Side-chain replacements in a nanobody directed at a bacterial LpdD-like protein

The starting design was a nanobody modelled against an LpdD-like chaperone-like domain-containing protein. Its CDR2 lay along an exposed target loop, while CDR3 reached from that loop to the end of a neighbouring helix. All structures and binding outcomes described here were computed rather than measured.

Target sequence: MTTGHNITGESHNEVRLHTITEKGDDFEIVAIVYELSADCLVILYGGTRPHIGAVGMGQVRPSLRDAEKGSASSSVFTYVGHKEDMVAKTLAEELTRKLGRNTVVVAGIHWDALSEKAVQTITALCKALTGKIVEQLSP

Starting nanobody: QVQLVESGGGLVQPGGSLRLSCAASRSLLDFFYMGWYRQAPGKERESVASHYNGYPPLYADSVKGRFTISRDNAKNTVYLQMNSLKPEDTAVYYCTTREFGELGYSWGQGTQVTVSS

The predicted pose of the binder on its target:
């Protein structure tokens, strides 16, 4: 289910908000997406204790050889003891490439005692969220 | 499926000019990336110009200052203006695009450019 919300102001300065959810098995992951004109901020959360574990930052980087070098670079900051860095970095880079917008992903995804199958399910949900975000924000 | 049709190729003397056109079957506003590649006989295909929506164009060193990529959104057409042509510019030229939201590319069938005295 996707919900959009505009924060009103000057017509060219509107901030639009979307909420996108993916569910699978016993897991639910929510993306809160802010359209900041030419930029994008995604807050990604899920699990028993919502928090901030990592921040991924994607930057559009035009390339003469787009197919081989990609059109985005990324960096990540991870709080001590957290492992969301790869999710945050990967999603920020992928969304940046697909949306053509600098994108920041703030990730806080945690469940206690996850099985290997559960980790695979959660990873698939994060990937599916990327697809829905792109669909929602595409022209 | 986006369709791209190149035109404007031909035979030209060294030092001459040609303008290639790439007509798209959809609005150019749908495209994040548009580019021109070329492939000479016996060589690998190479990128000569790239344009990302909202960014300055990029050019291969071998064509800088001689080639210019541009677009006309009203005509859904991308151009490659080629000036000061040299025999080594002889190749089939291909237009390519990537839409917003996609990682895949659409390609035209190519147009031949021959620079010969």
């Amino acid at each position: 289910m996707t919900t959009g919300h505009n924060i009103t102001g000057e017509s060219h300065n509107e901030v639009r908000l979307h909420t996108i959810t993916e569910k699978g098995d016993d897991f639910e992951i929510v993306a809160i997406v802010y359209e900041l004109s030419a930029d994008c901020l995604v807050i990604l959360y899920g699990g028993t204790r919502p928090h901030i574990g990592a921040v991924g930052m994607g930057q559009v980087r035009p390339s003469l050889r787009d197919a081989e070098k990609g059109s985005a670079s990324s960096s990540v900051f991870t709080y001590v003891g957290h492992k969301e860095d790869m999710v945050a970095k990967t999603l920020a880079e992928e969304l940046t490439r697909k949306l053509g917008r600098n994108t920041v992903v703030v990730a806080g995804i945690h469940w206690d005692a996850l099985s290997e199958k559960a980790v695979q399910t959660i990873t698939a949900l994060c990937k599916a969220l990327t697809g829905k975000i792109v669909e929602q924000l595409s022209p | 499926q986006v369709q791209l049709v190149e035109s404007g190729g031909g035979l030209v003397q060294p030092g001459g000019s040609l303008r290639l056109s790439c007509a798209a079957s959809r609005s150019l506003l749908d495209f994040f990336y548009m580019g021109w590649y070329r492939q000479a006989p016996g060589k690998e295909r190479e990128s000569v110009a790239s344009h990302y929506n909202g960014y300055p164009p990029l050019y291969a060193d071998s064509v800088k200052g001689r080639f210019t990529i541009s677009r006309d959104n009203a005509k859904n057409t991308v151009y490659l203006q080629m000036n000061s042509l040299k025999p080594e510019d002889t190749a089939v030229y291909y237009c390519t695009t990537r839409e917003f939201g996609e990682l895949g590319y659409s390609w035209g069938q190519g147009t031949q450019v021959t620079v010969s005295s």

Residues are numbered sequentially along each chain, without an antibody numbering scheme. Every replacement was in the nanobody, and each mutant was compared with the parent sequence, meaning the best design up to that point.

1. The replacements p.Leu58Val and p.Tyr59Trp altered CDR2, where Leu58 rested on target Pro62, Ser63 and Leu64 and Tyr59 grazed Leu64. The mutant was predicted to grip the target far more loosely than the parent sequence. No reliable pose emerged. The shorter valine may have failed to reach the loop.

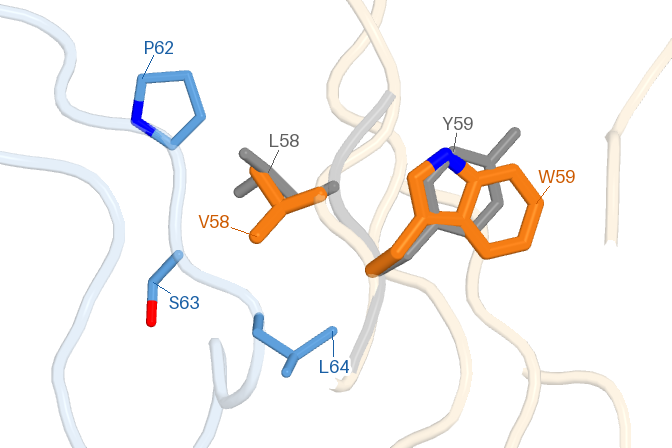
The replacements p.Leu58Val and p.Tyr59Trp beside target Pro62, Ser63 and Leu64, with old side chains gray, new ones orange and target residues blue. In every panel, a dashed line is a polar contact in that particular model; the text goes by what most predictions agree on, which may be fewer bonds.

2. In CDR3, p.Phe100Tyr, p.Gly101Asn and p.Glu102Arg were combined. Phe100 had contacted target Leu99 and Pro139, Gly101 had made a backbone hydrogen bond with target Lys98, and Glu102 had brushed that lysine. This mutant outperformed the parent sequence in prediction and replaced it. The pose shifted, placing Tyr100 against target Ala38, Gly100 and Arg101, and Arg102 against target Pro139. Asn101 hydrogen-bonded to target Glu35 and Arg101 and the backbones of Leu99 and Leu137. This network plausibly outweighed a lost salt bridge between nanobody Arg98 and target Asp66, although no single replacement could be credited.

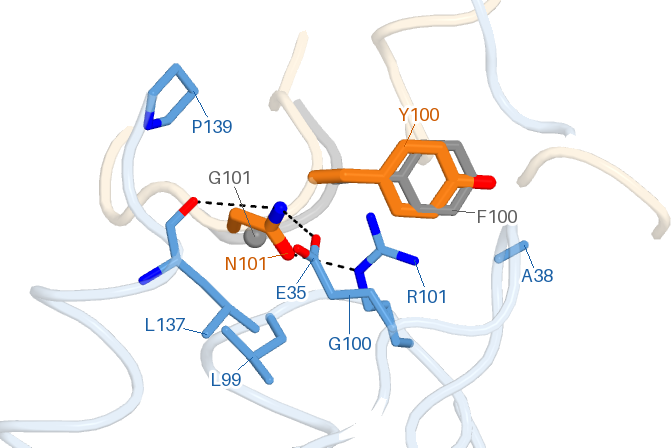
The replacements p.Gly101Asn and p.Phe100Tyr near target Glu35, Ala38, Leu99, Arg101 and Leu137.

3. With p.Arg98Asn and p.Tyr100Glu, CDR3 exchanged an arginine bonded to the backbone of target Arg97 and Lys98, and the tyrosine lying on target Ala38, Gly100 and Arg101. Computed binding was much weaker, with no dependable pose. Asparagine lacks arginine's reach and glutamate lacks a flat ring, so either could have been responsible.

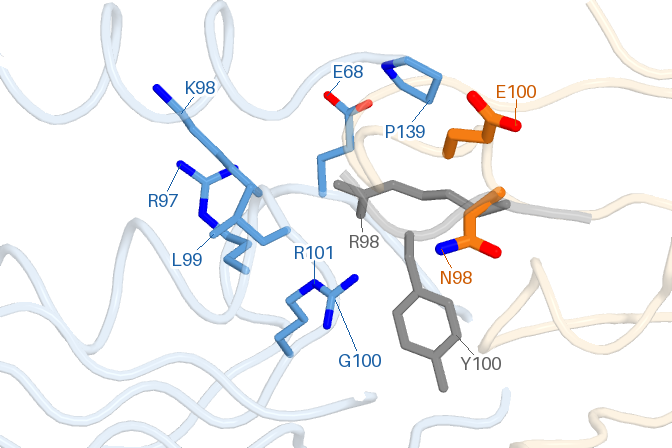
The replacements p.Tyr100Glu and p.Arg98Asn near target Arg97, Lys98, Gly100 and Arg101.

4. The replacements p.Ser50Leu, p.Asn101Gln and p.Arg102Met involved a CDR2 serine bonded to the target Ser63 backbone, the networked asparagine, and the arginine on target Pro139. The modelled interaction suffered severely, and the nanobody could not be placed with confidence. Glutamine's extra methylene might have misaligned the amide, or leucine might have crowded the target loop.

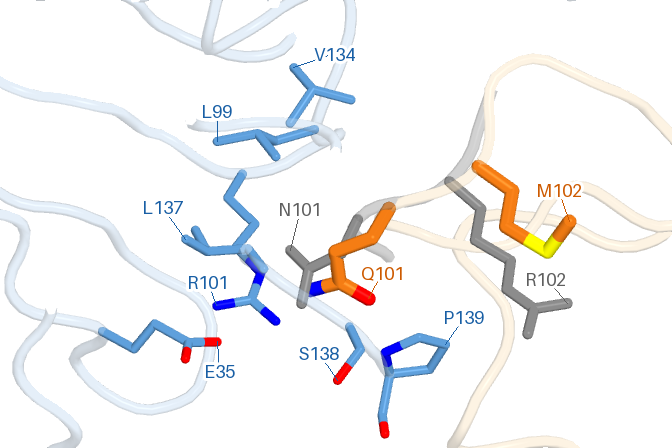
The replacements p.Asn101Gln and p.Arg102Met near target Glu35, Arg101, Leu137 and Pro139.

5. Next came p.Tyr52Ile, p.Tyr100Phe and p.Leu103Met. In CDR2, Tyr52 covered target Val60, Pro62, Ser63 and Asp66, hydrogen-bonding to the last two. Tyr100 lay on target Ala38, Gly100 and Arg101, and Leu103 on target Lys98. The combination seemed to hurt predicted binding badly and gave no credible pose. Losing the ring and hydroxyl of Tyr52 was a plausible cause.

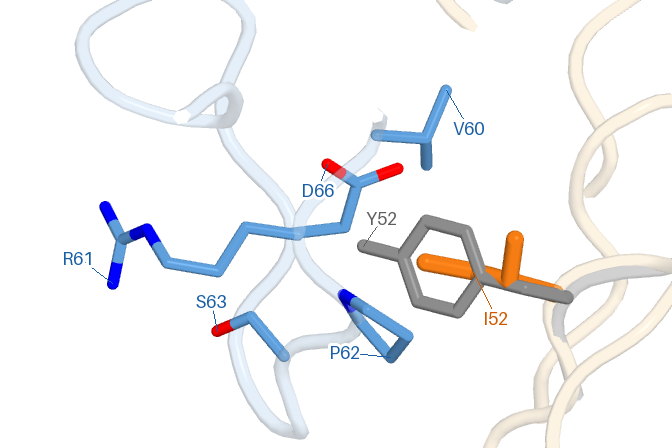
The replacement p.Tyr52Ile beside target Val60, Pro62, Ser63 and Asp66.

6. Here p.Tyr59Trp accompanied p.Tyr105Arg. Tyr59 scarcely met target Leu64, whereas Tyr105 in CDR3 packed against and hydrogen-bonded to target Asp66 and Ala67. The mutant was expected to grip more tightly and became the parent sequence. Arg105 formed a salt bridge with target Glu68, a likely contributor, and nanobody Arg98 moved its hydrogen bonds to the target Ala67 backbone. Trp59 remained peripheral, and its acceptance here cast suspicion on p.Leu58Val in mutant 1.

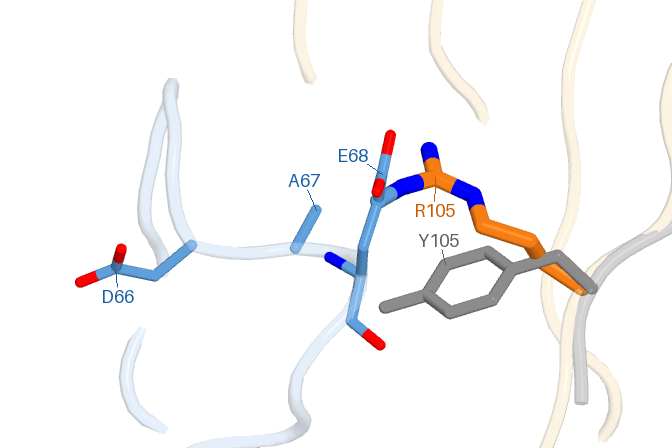
The replacement p.Tyr105Arg beside target Asp66, Ala67 and Glu68.

7. The replacements p.Tyr52Asn, p.Tyr55Leu and p.Arg105Phe were made together. Both CDR2 tyrosines lay on target Pro62 and bonded to nearby backbone, while Arg105 paired with target Glu68. The mutant was predicted to underperform the parent sequence by a wide margin, and its placement was uncertain. Aromatic rings pack well on proline, so removing two probably undermined this patch.

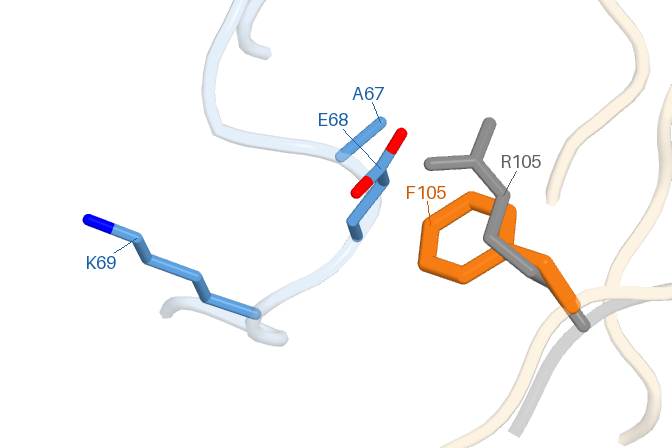
The replacement p.Arg105Phe beside target Ala67, Glu68 and Lys69.

8. This mutant carried p.Leu29Ser, at a CDR1 position without steady target contact, and p.Tyr52Trp, at the ring covering target Val60, Pro62, Ser63 and Ala67. Its computed binding was weaker. Trp52 kept the same partners, but nanobody Ser50 lost its bond to target Leu64, Tyr100 left target Ala38, and Asn101 lost target Glu35. The larger ring may have nudged the interface out of register.

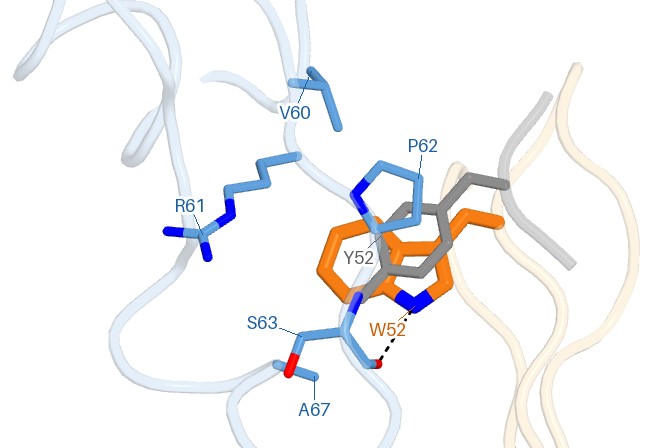
The replacement p.Tyr52Trp beside target Val60, Pro62, Ser63 and Ala67.

9. In CDR2, p.Ser50Ala removed a hydroxyl bonded to the backbone of target Ser63 and Leu64, and p.Leu58Arg exchanged the leucine resting on target Pro62 to Leu64. The predicted interaction suffered greatly, leaving no trustworthy pose. A long, charged side chain probably suited this largely nonpolar patch poorly.

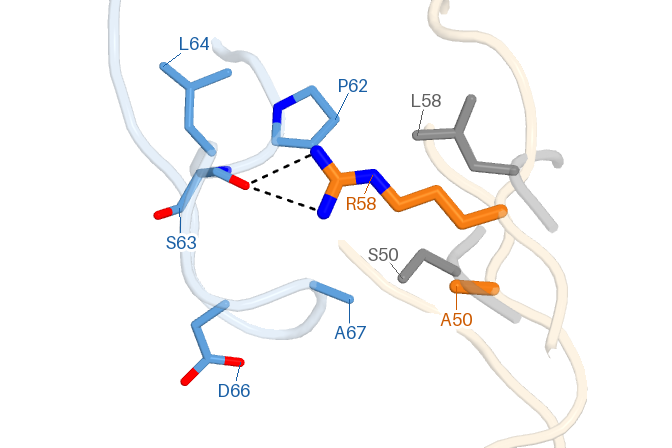
The replacements p.Leu58Arg and p.Ser50Ala beside target Pro62, Ser63 and Leu64.

10. The CDR3 pair p.Glu99Phe and p.Asn101His involved a glutamate that grazed target Leu99 and Pro139 and the asparagine bridging target Glu35, Leu99, Arg101 and Leu137. These seemed to harm modelled binding greatly, and no convincing pose was found. Histidine may have been unable to reproduce the amide's hydrogen bonds, though the added phenylalanine could also have interfered.

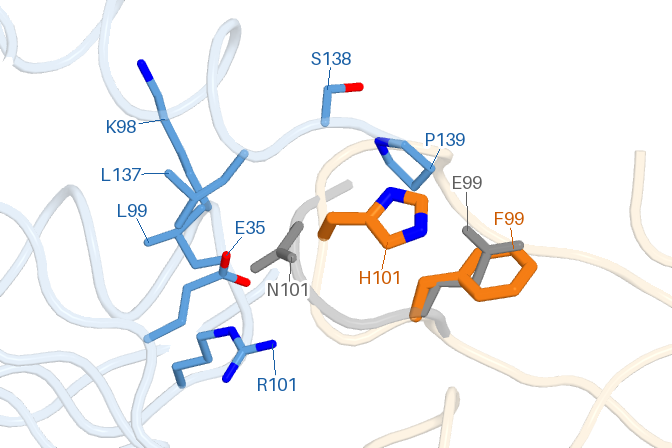
The replacements p.Asn101His and p.Glu99Phe near target Glu35, Leu99, Arg101 and Leu137.

11. The replacement p.Leu29Ser, away from the interface, was paired with p.Arg105Leu, at the salt bridge to target Glu68. A tighter grip was predicted, and this mutant became the parent sequence. Leu105 packed on target Ala67 and Glu68, nanobody Gly104 gained a backbone hydrogen bond with Glu68, and nanobody Arg98 regained the backbone of target Arg97 and Lys98. Compact packing may have seated CDR3 better than an exposed ion pair had. Ser29 still made no steady contact.

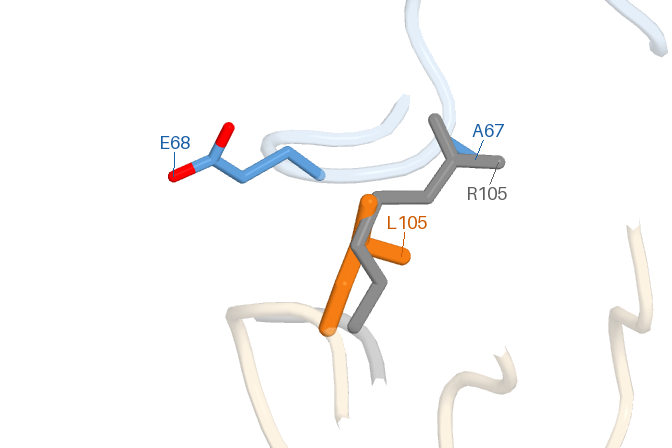
The replacement p.Arg105Leu beside target Ala67 and Glu68.

12. The replacements p.Tyr33Ser, p.Arg98Asn and p.Arg102Lys affected a CDR1 ring on target Ala67, the arginine linking the backbones of target Ala67, Arg97 and Lys98, and the arginine on target Pro139. The mutant fell far below the parent sequence in predicted binding and lacked a reliable pose. As in mutant 3, asparagine was probably too short to link loop and helix.

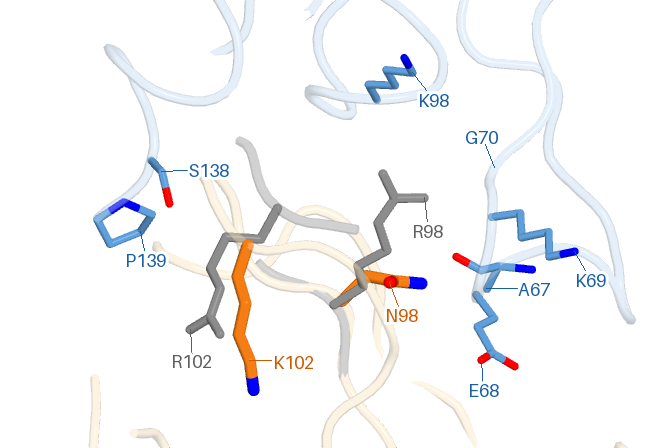
The replacements p.Arg98Asn and p.Arg102Lys near target Ala67, Lys98 and Pro139.

13. Here p.Ser50Ala was combined with p.Leu103Ala. Ser50 bonded to the backbone of target Ser63 and Leu64, and Leu103 touched target Lys69 and Lys98. Computed binding was about as strong as before, and the parent sequence was retained. Ala50 still packed on target Leu64, while Ala103 made no steady contact. The lost contacts thus appeared dispensable, implicating p.Leu58Arg in mutant 9.

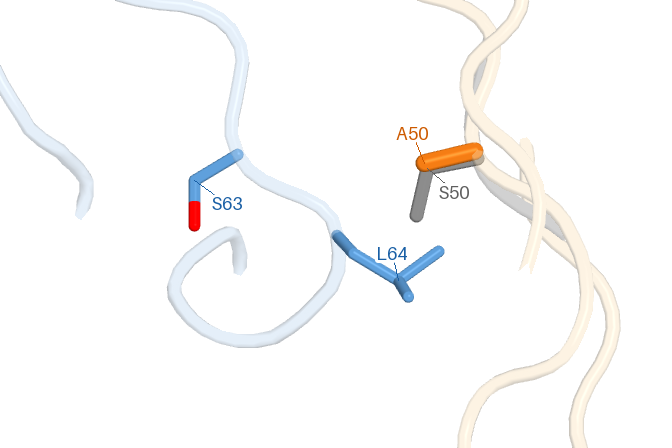
The replacement p.Ser50Ala beside target Ser63 and Leu64.

14. This mutant combined p.Tyr33Glu, p.Tyr52Phe and p.Glu99Asp. Both tyrosines touched target Ala67, Tyr52 also covered target Val60, Pro62 and Ser63 and bonded to the Ser63 backbone, and Glu99 brushed target Pro139. The modelled interaction suffered heavily, with no settled pose. Possible causes were the missing Tyr52 hydroxyl and a new negative charge near target Asp66.

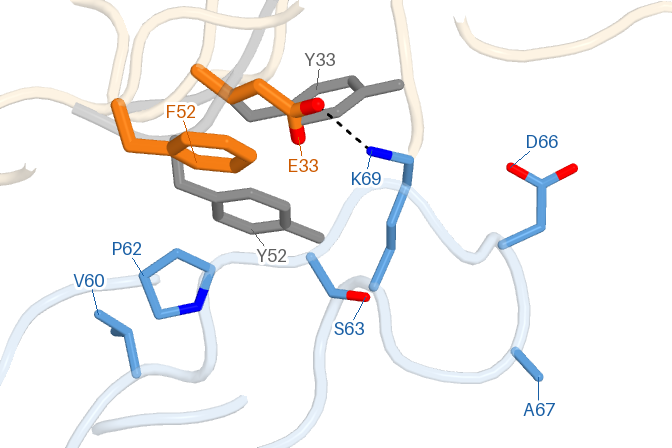
The replacements p.Tyr52Phe and p.Tyr33Glu near target Pro62, Ser63, Asp66 and Ala67.

15. The replacements p.Leu58His, p.Arg98Val and p.Leu103Glu changed the leucine on target Pro62 to Leu64, the arginine linking loop and helix, and the leucine against target Lys69 and Lys98. They seemed to damage predicted binding severely, and no pose could be trusted. Valine's side chain cannot donate hydrogen bonds, and histidine may have packed less well than leucine.

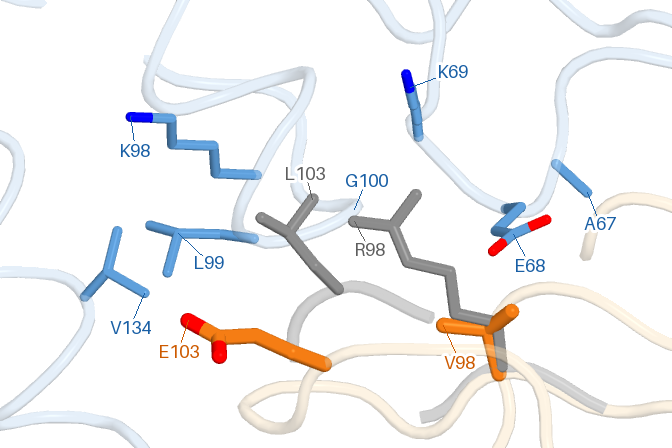
The replacements p.Arg98Val and p.Leu103Glu near target Ala67, Lys69 and Lys98.

16. Next, p.Tyr52Trp, p.Asn101Gly and p.Leu103Gly altered the ring over target Pro62, the asparagine bonded to target Glu35 and Arg101, and the leucine beside target Lys69 and Lys98. A much looser grip was predicted. Trp52 no longer packed on target Val60 or Ser63, Gly101 merely brushed the target, and Gly103 had no lasting contact. The drop exceeded that in mutant 8, plausibly because the asparagine network vanished and two glycines loosened CDR3.

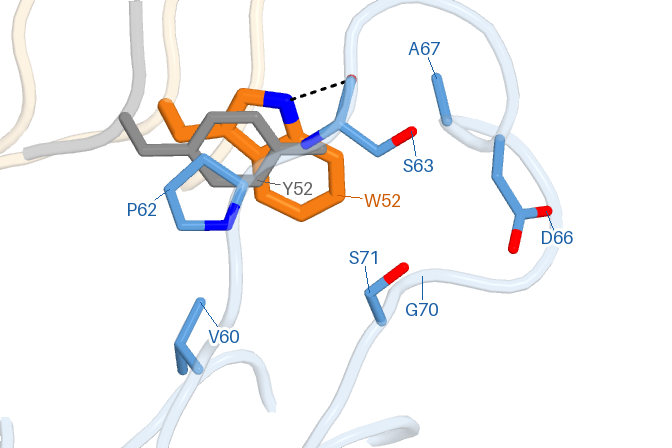
The replacement p.Tyr52Trp beside target Val60, Pro62, Ser63 and Ala67.

17. The replacements p.Tyr33Trp and p.Ser50Tyr enlarged the ring on target Ala67 and the serine bonded to target Ser63 and Leu64. The mutant underperformed the parent sequence in prediction. Trp33 gained a bond to the target Ala67 backbone, and Tyr50 packed on target Leu64 and Ala67. However, nanobody Ser47 and Tyr55 lost their bonds to target Leu64 and Val60, respectively, suggesting that the added bulk displaced the loop.

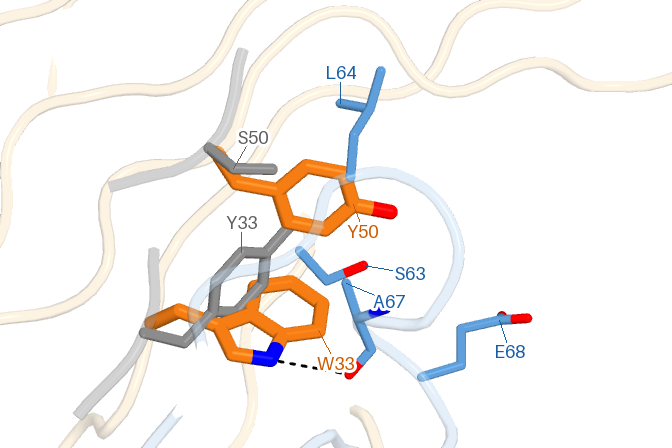
The replacements p.Ser50Tyr and p.Tyr33Trp beside target Ser63, Leu64 and Ala67.

The best design overall was mutant 11, which had a confidently modelled interface and far better predicted binding than the starting design. Relative to the start, it carried p.Leu29Ser, p.Tyr59Trp, p.Phe100Tyr, p.Gly101Asn, p.Glu102Arg and p.Tyr105Leu.

Final nanobody: QVQLVESGGGLVQPGGSLRLSCAASRSLSDFFYMGWYRQAPGKERESVASHYNGYPPLWADSVKGRFTISRDNAKNTVYLQMNSLKPEDTAVYYCTTREYNRLGLSWGQGTQVTVSS

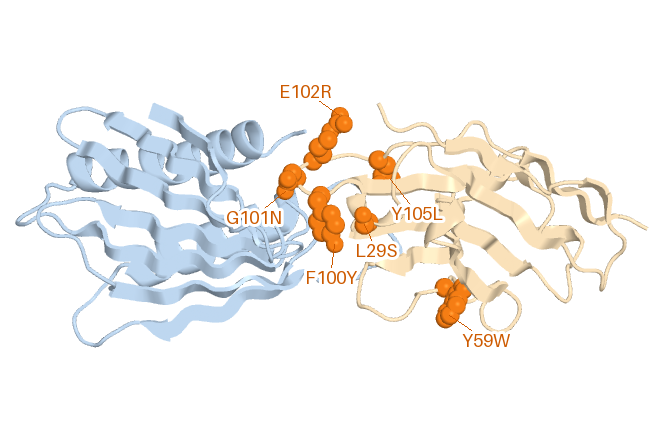
The final complex, with the target pale blue, the nanobody pale orange and side chains that differ from the start as orange spheres.

The predictions favored a binder that held two neighbouring surfaces. Along the target loop from Val60 to Glu68, they favored tyrosines at nanobody positions 33, 52 and 55, leucines at 58 and 105, and a small residue at 50. At the target helix ends and Glu35, they favored an aromatic Tyr100 and the short amide of Asn101, with Arg102 on the target's terminal proline and the long Arg98 tying the two surfaces together. Nanobody positions 29, 59 and 103 appeared more permissive.

Packing and hydrogen bonds to the target backbone seemed to matter more than salt bridges. The predictions disfavored shortening Arg98, replacing Tyr52, Leu58 or Asn101, and adding bulk at position 50. Because every mutant carried several replacements, each of these preferences remained an inference.